# Substitutions in a minibinder against NrdI

The target is protein NrdI from Bifidobacterium animalis subsp. lactis.

Target sequence: MSAVVYFSSASRNTERFVEHCDFPSCGVNVFRIPLQPNAAPLNVREPYIIIVPTYGGGDARKAVPPQVKRFLNDPANREWIRGVIASGNTNFGEAYAAAGPIISRKCHVPLMYRFELMGTREDVHAVREGVRRFFSDTPTD

Starting binder sequence: QFKIDEKEELYSMAFDDGLDLLKNILYEKYQKDYSGYHLKLDSETLEKVLEIIKKNKDFYSKENYEYIIKKLKKYIERVKEREKKEKQ

Co-folded model of the target and the binder:
């Protein structure tokens, strides 16, 4: 069992990216961390890669969305994370996709990929294949 | 554990989300490569971000929404003052 967990704001950039990757077609479950304050908390009890946007305008303390922080602060969710993929907006220069390195360091998992906004077709292909191979014990040709 | 400053982090998220939406509109409209494109953070752009946040007010508690709007309006005022001095 394997999953992608993602967060997406009102812009839906990350949601569109995840939809394009079509993870279910390669046997990977998809879960969304809710945006709205009254939504039930998400619980994930299988290995997952998290895909998150970056915020904070270059301030590392604000880079990880608070909804993502709450999800990862739950130890029962935290123990299942296996990697992070992050998006950013190049308006922020050096802070581009900074949520990735921050989660990677805090949760002790690899930063697997970075992309801008809703990603390109190349980004979609790279992430879909990378996630598929990551959850496979033996890569095939 | 991550530390959470809810009001400041929600403000940053709302602000950046508005910028992302504006870039999406430009990319979709003009079919351009968005890599490296930078929006100028002038008063016109910031007013558009403000309107986006207002359209999405239901994503926030009343208290957080009021904080976000107040803080962004103050930032817009500072940018307008800067723009006025640059024209003098």
């Amino acid at each position: 069992m394997s999953a992608v967990v993602y967060f997406s704001s009102a812009s839906r950039n990350t949601e569109r990216f995840v939809e394009h990757c079509d993870f279910p077609s390669c046997g990977v479950n998809v879960f969304r961390i809710p945006l709205q304050p009254n939504a039930a908390p998400l619980n994930v009890r299988e290995p997952y890669i998290i895909i998150v946007p970056t915020y904070g305008g270059g301030d590392a303390r604000k880079a990880v969305p608070p909804q993502v922080k709450r999800f990862l602060n739950d130890p029962a969710n935290r123990e299942w994370i296996r990697g992070v993929i992050a998006s950013g907006n190049t308006n922020f220069g050096e802070a581009y996709a900074a949520a990735g390195p921050i989660i990677s360091r805090k949760c002790h998992v690899p930063l697997m990929y970075r992309f801008e906004l809703m990603g390109t077709r190349e980004d979609v292909h790279a992430v879909r294949e990378g996630v598929r191979r990551f959850f496979s014990d033996t890569p095939t040709d | 554990q991550f530390k959470i400053d809810e009001k400041e982090e929600l403000y940053s998220m709302a602000f950046d989300d508005g910028l992302d939406l504006l870039k999406n509109i430009l990319y979709e409209k003009y079919q351009k490569d968005y890599s490296g494109y930078h929006l100028k953070l002038d008063s016109e752009t910031l007013e558009k971000v403000l309107e986006i946040i207002k359209k999405n007010k239901d994503f926030y508690s009343k208290e957080n929404y009021e904080y976000i709007i107040k803080k962004l309006k103050k930032y817009i005022e500072r940018v307008k003052e800067r723009e006025k001095k640059e024209k003098q």

All structures and binding outcomes here come from computational prediction, and none is measured.

1. When lysine 23 to tyrosine, serine 35 to aspartate and histidine 38 to aspartate are introduced into the starting binder, the first baseline, predicted binding is weakened. Binder Lys23 originally hydrogen-bonds to target Asn89 and forms a salt bridge with target Glu116, which binder Ser35 grazes, while binder His38 rests on target Thr90 and Asn91. The variant cannot be placed reliably, but removing a positive charge and adding negative ones near a glutamate is plausibly unfavorable.

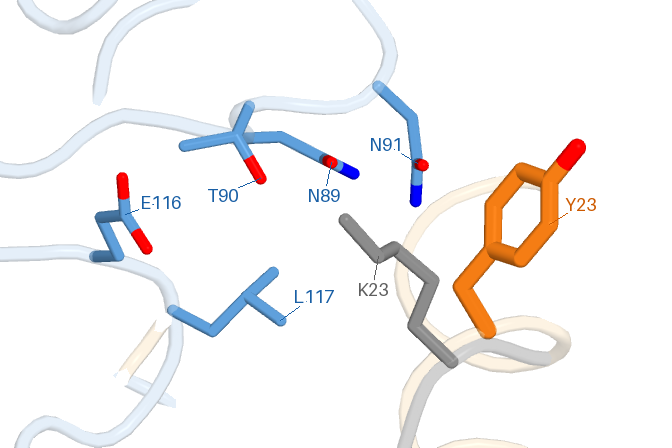
Lysine 23 to tyrosine beside target Asn89, Glu116 and Leu117, with the old side chain gray, the new one orange and target residues blue. Dashes in these pictures mark polar contacts in a single prediction; some don't hold up in repeat predictions, and the text doesn't count them.

2. Following methionine 13 to serine, the modelled complex is less stable than the baseline. Met13, in the binder's first helix, lies against target Phe7 and Tyr55. No dependable arrangement emerges with serine, which is probably too short and polar to cover these aromatic rings.

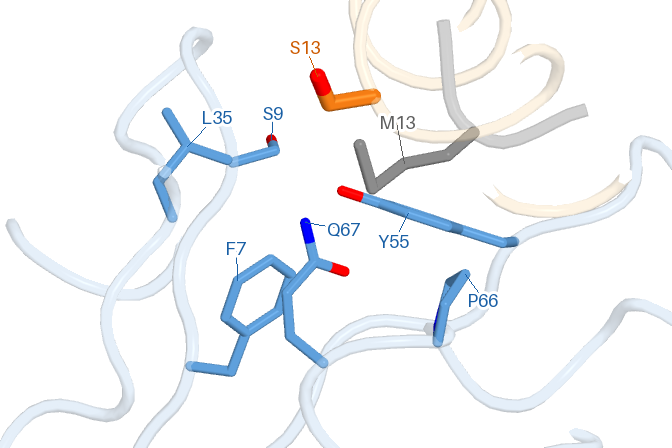
Methionine 13 to serine, with target Phe7, Leu35 and Tyr55.

3. Carrying glutamate 9 to aspartate, the binder is essentially unchanged in predicted binding, and the baseline stays. The shorter acid in the first helix gives up contact with target Lys62 but still touches target Pro66 and pairs with target Lys69, apparently enough for this position.

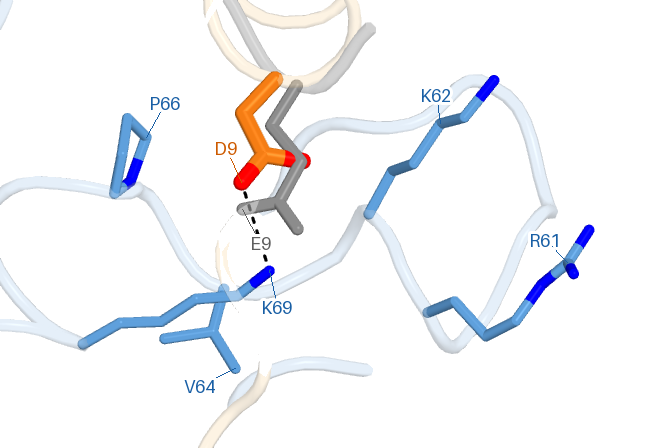
Glutamate 9 to aspartate, with target Lys62, Pro66 and Lys69.

4. When aspartate 16 to serine is introduced, computed binding remains about the same, and the substitution is not kept. Binder Asp16 contacts target Tyr55 and Phe92 and hydrogen-bonds to the target backbone at Gly56 and Gly57. Serine retains only the tyrosine contact, suggesting that those bonds contribute little overall or are offset by shifts elsewhere.

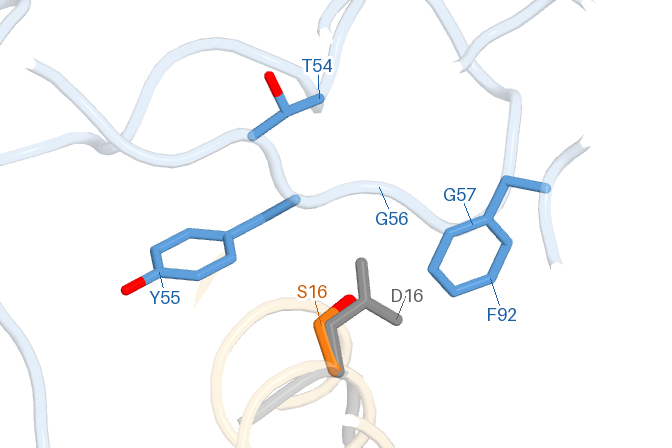
Aspartate 16 to serine, with target Tyr55, Gly56, Gly57 and Phe92.

5. Following aspartate 17 to threonine, the complex is predicted to be about equally stable, so aspartate stays. Binder Asp17 hydrogen-bonds to Ser9 and Ser11 in a target loop. Threonine keeps the bond to the first serine and nestles against both, along with target Ala10, so its compact hydroxyl-bearing side chain seems an adequate replacement.

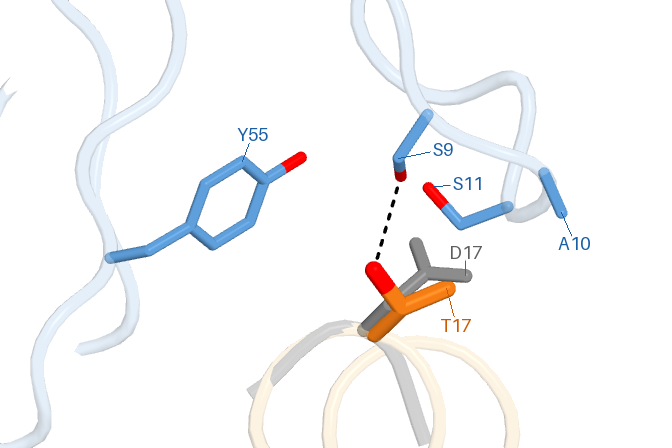
Aspartate 17 to threonine, with target Ser9, Ala10 and Ser11.

6. Carrying glutamate 6 to tryptophan and glutamate 9 to aspartate, the binder is improved in predicted binding and becomes the baseline. Where binder Glu6 makes a salt bridge to target Arg70, tryptophan spreads across target Pro37, Pro66, Gln67 and Arg70. Binder Asp9 behaves as in design 3, where it is neutral alone. The gain therefore likely comes from the broad indole ring covering prolines and the nonpolar parts of neighboring side chains.

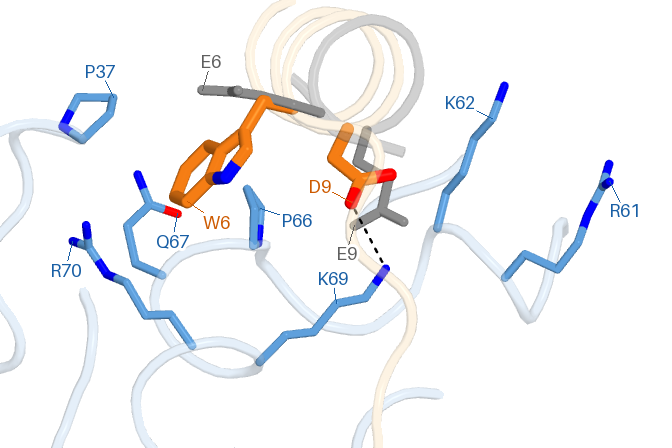
Glutamate 6 to tryptophan and glutamate 9 to aspartate, with target Pro37, Pro66, Lys69 and Arg70.

7. When isoleucine 25 to glutamate, tyrosine 34 to proline and phenylalanine 59 to leucine enter the baseline, predicted binding improves, and all are carried forward. Binder position 25 has no consistent target contact either way, and loop position 34 loses a marginal touch on target Thr90 and Glu116. Leu59, in the binder's second helix, meets target Leu35 as phenylalanine does. Contacts appear elsewhere, including binder Met13 with target Leu35, but nothing identifies the responsible substitution.

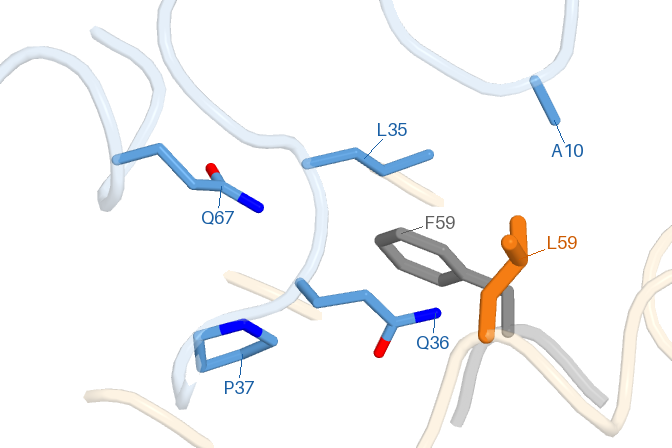
Phenylalanine 59 to leucine, with target Ala10, Leu35 and Pro37.

8. Following glutamate 8 to aspartate and leucine 19 to aspartate, the modelled complex is far less stable. In the baseline, binder Glu8 pairs with target Lys62, and binder Leu19 brushes target Asn89 and Phe92. The variant has no trustworthy placement. Putting another acid beside binder Asp16 and Asp20 may be costly, though the two substitutions cannot be separated.

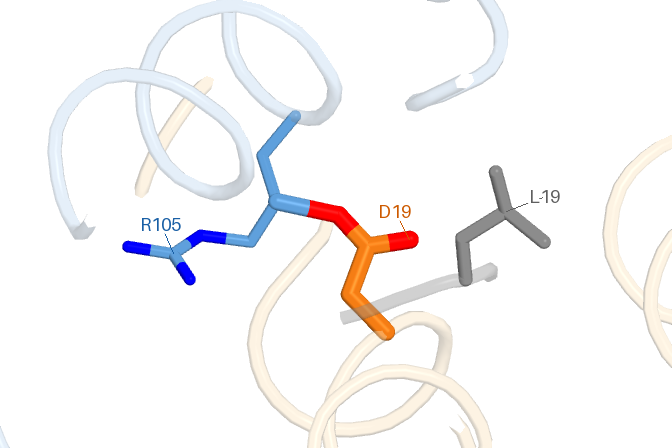
Leucine 19 to aspartate, with the old binder overlaid on the new pose and target Arg105 drawn.

9. Carrying leucine 10 to methionine, aspartate 16 to threonine and aspartate 20 to histidine, the binder is impaired in predicted binding. Along its first helix, Met10 still meets target Pro66, and His20 retains contact with target Asn89 and Leu117. Binder Thr16 loses the bond to target Gly57, but so does serine in design 4 without penalty. The contacts leave this decline unexplained.

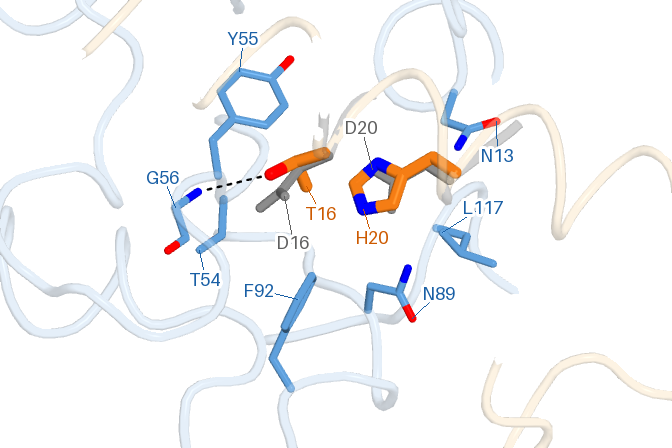
Aspartate 16 to threonine and aspartate 20 to histidine, with target Tyr55, Gly56, Asn89 and Leu117.

10. When phenylalanine 2 to glutamate, tryptophan 6 to phenylalanine and aspartate 20 to tryptophan are introduced, predicted binding is greatly weakened. Phe2, in the binder's opening loop, sits among target Lys69, Leu72, Asn73, Ile103 and Lys106, and glutamate should cover their nonpolar surfaces poorly. The binder also has a smaller ring at 6 for the target prolines, and bulk at 20 where aspartate bonds to target Asn89. Without a credible bound structure, any of these could be responsible.

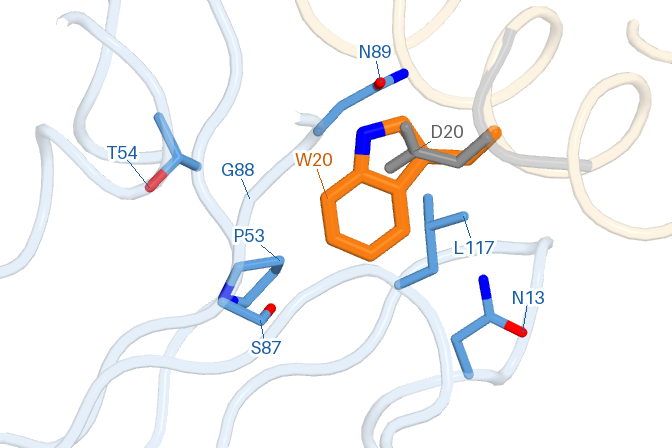
Aspartate 20 to tryptophan, with target Asn13, Asn89 and Leu117.

11. Following aspartate 17 to asparagine, the computed complex is far less stable. Binder Asp17 hydrogen-bonds to target Ser9 and Ser11 and to the backbone of target Ala10 and Ser11; with asparagine, the binding arrangement is uncertain. Lost charge alone is an insufficient explanation, since the earlier baseline tolerates threonine. Perhaps the amide's donor group fits poorly in a loop already rich in donors.

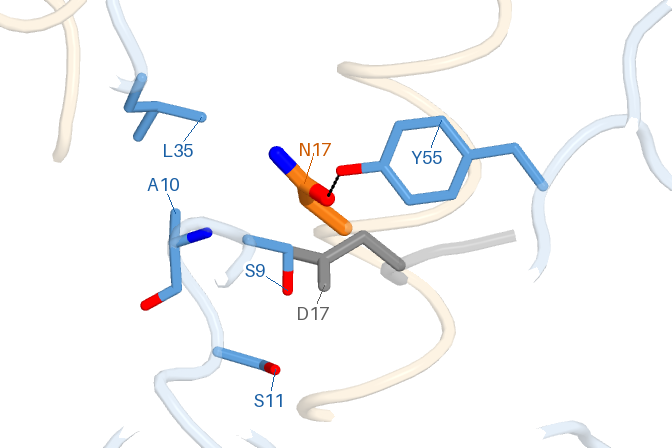
Aspartate 17 to asparagine, with target Ser9, Ala10 and Ser11.

12. Carrying histidine 38 to aspartate, the binder is expected to bind about as well as the baseline, which stays. This loop position largely withdraws from target Thr90 and Asn91, and binder Lys23 loses hydrogen bonds and its salt bridge to target Glu116, while new bonds form elsewhere. The decline in design 1 thus probably involves its other substitutions, and more than that lost salt bridge.

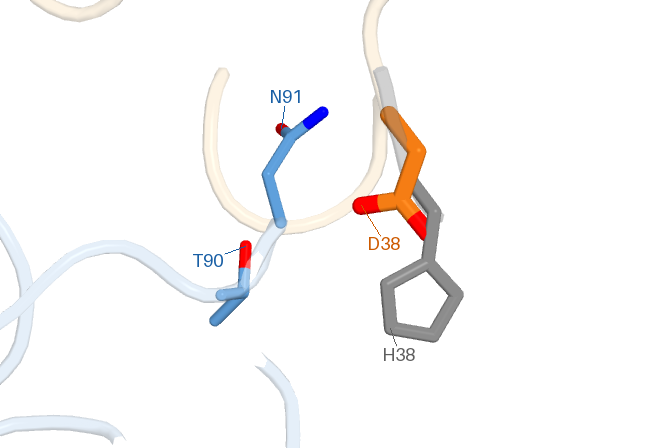
Histidine 38 to aspartate, with target Thr90 and Asn91.

13. When tryptophan 6 to glutamate and leucine 59 to lysine are introduced, predicted binding is greatly weakened. Binder Glu6 leaves target Pro37 and Pro66 and only skims target Arg70, while binder Lys59 meets target Ala10 instead of Leu35. Losing nonpolar cover at both sites is a likely cause, consistent with design 6, although each substitution's share is unknown.

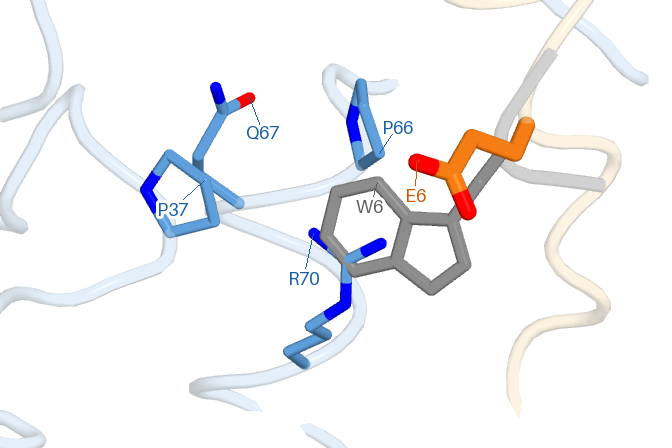
Tryptophan 6 to glutamate, with target Pro37, Pro66, Gln67 and Arg70.

14. Following serine 61 to proline, the modelled complex is slightly more stable, and this design becomes the baseline. Ser61, in a binder loop, has no persistent target contact, whereas proline rests against target Pro37. This nonpolar contact, and possibly a stiffer loop, may explain the small gain, which comes despite binder Glu8 losing its salt bridge to target Lys62.

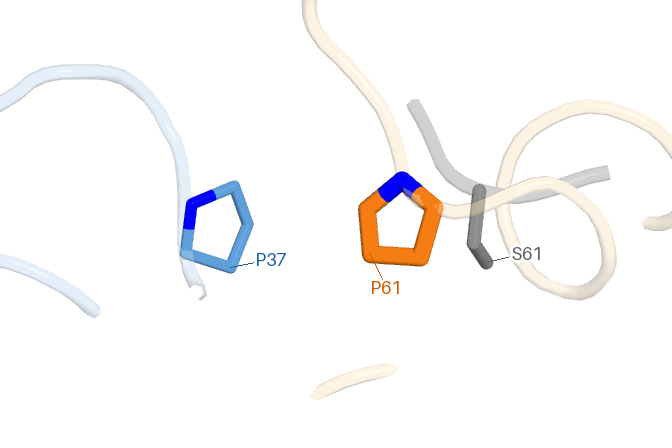
Serine 61 to proline, with target Pro37.

15. Carrying methionine 13 to serine and leucine 39 to threonine, the binder is severely impaired in predicted binding. Binder Met13 reaches target Phe7, Ser9, Leu35 and Tyr55, but serine reaches only the tyrosine. Binder loop position 39 also loses its backbone hydrogen bond to target Asn91. Design 2 suggests that removing methionine accounts for at least part of the loss.

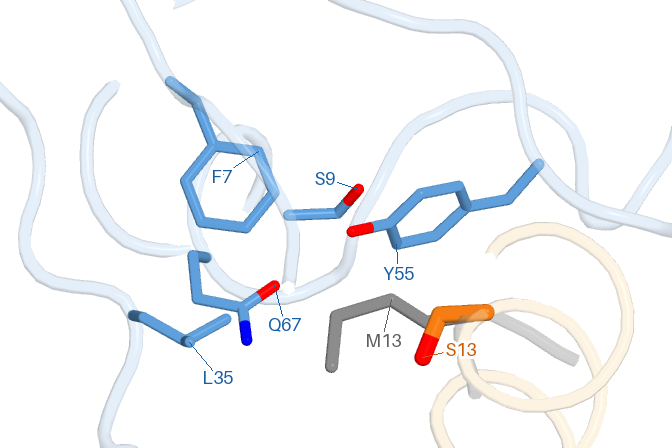
Methionine 13 to serine, with target Phe7, Ser9, Leu35 and Tyr55.

16. When tyrosine 37 to threonine is introduced, predicted binding is weakened, and the baseline stays. Either residue in this binder loop only grazes target Asn91, so direct contacts do not explain the result. Tyrosine may help support the loop's shape.

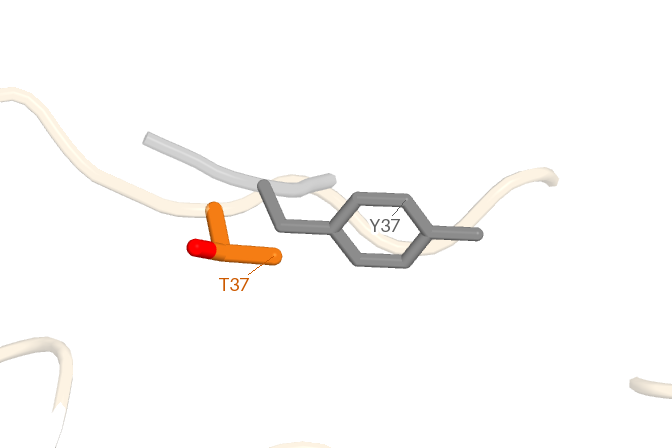
Tyrosine 37 to threonine, with no target residue near enough to draw.

Design 14 is the best overall, combining its proline with the substitutions from designs 6 and 7. It is predicted to bind far better than the starting binder, with moderate confidence in the modelled interface.

Final binder sequence: QFKIDWKEDLYSMAFDDGLDLLKNELYEKYQKDPSGYHLKLDSETLEKVLEIIKKNKDLYPKENYEYIIKKLKKYIERVKEREKKEKQ

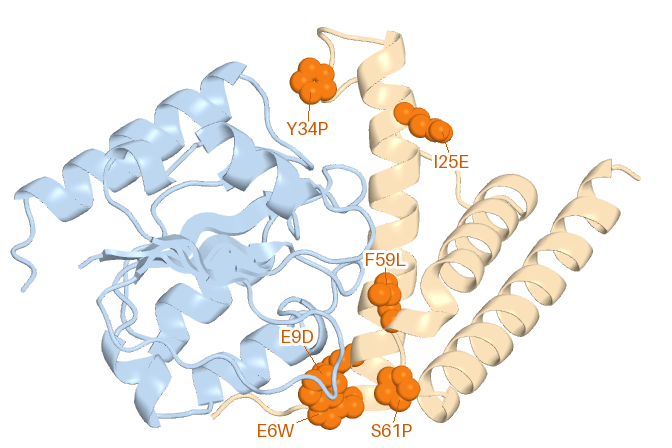
The whole final complex, with the target pale blue, the binder pale orange and side chains that differ from the start as orange spheres.

The predictions favor a binder with nonpolar cover along its first helix: tryptophan at 6 over target Pro37 and Pro66, and methionine at 13 against target Phe7 and Tyr55. Proline at binder position 61 adds a little. Binder Phe2 and Leu59 also cover nonpolar patches, though neither is tested alone. Among the binder's polar positions, 17 suits aspartate, or threonine in the starting context, against the target's Ser9 to Ser11 loop, and 9 accepts either acid opposite target Lys69. Binder Asp20 and Lys23 are reasonable to retain near target Asn89, while positions 16 and 38 tolerate serine and aspartate respectively. The predictions disfavor serine at 13, asparagine at 17 and threonine at 37. On the evidence of combined substitutions, they also argue against charged replacements for the binder's hydrophobic residues at 2, 6, 19 and 59.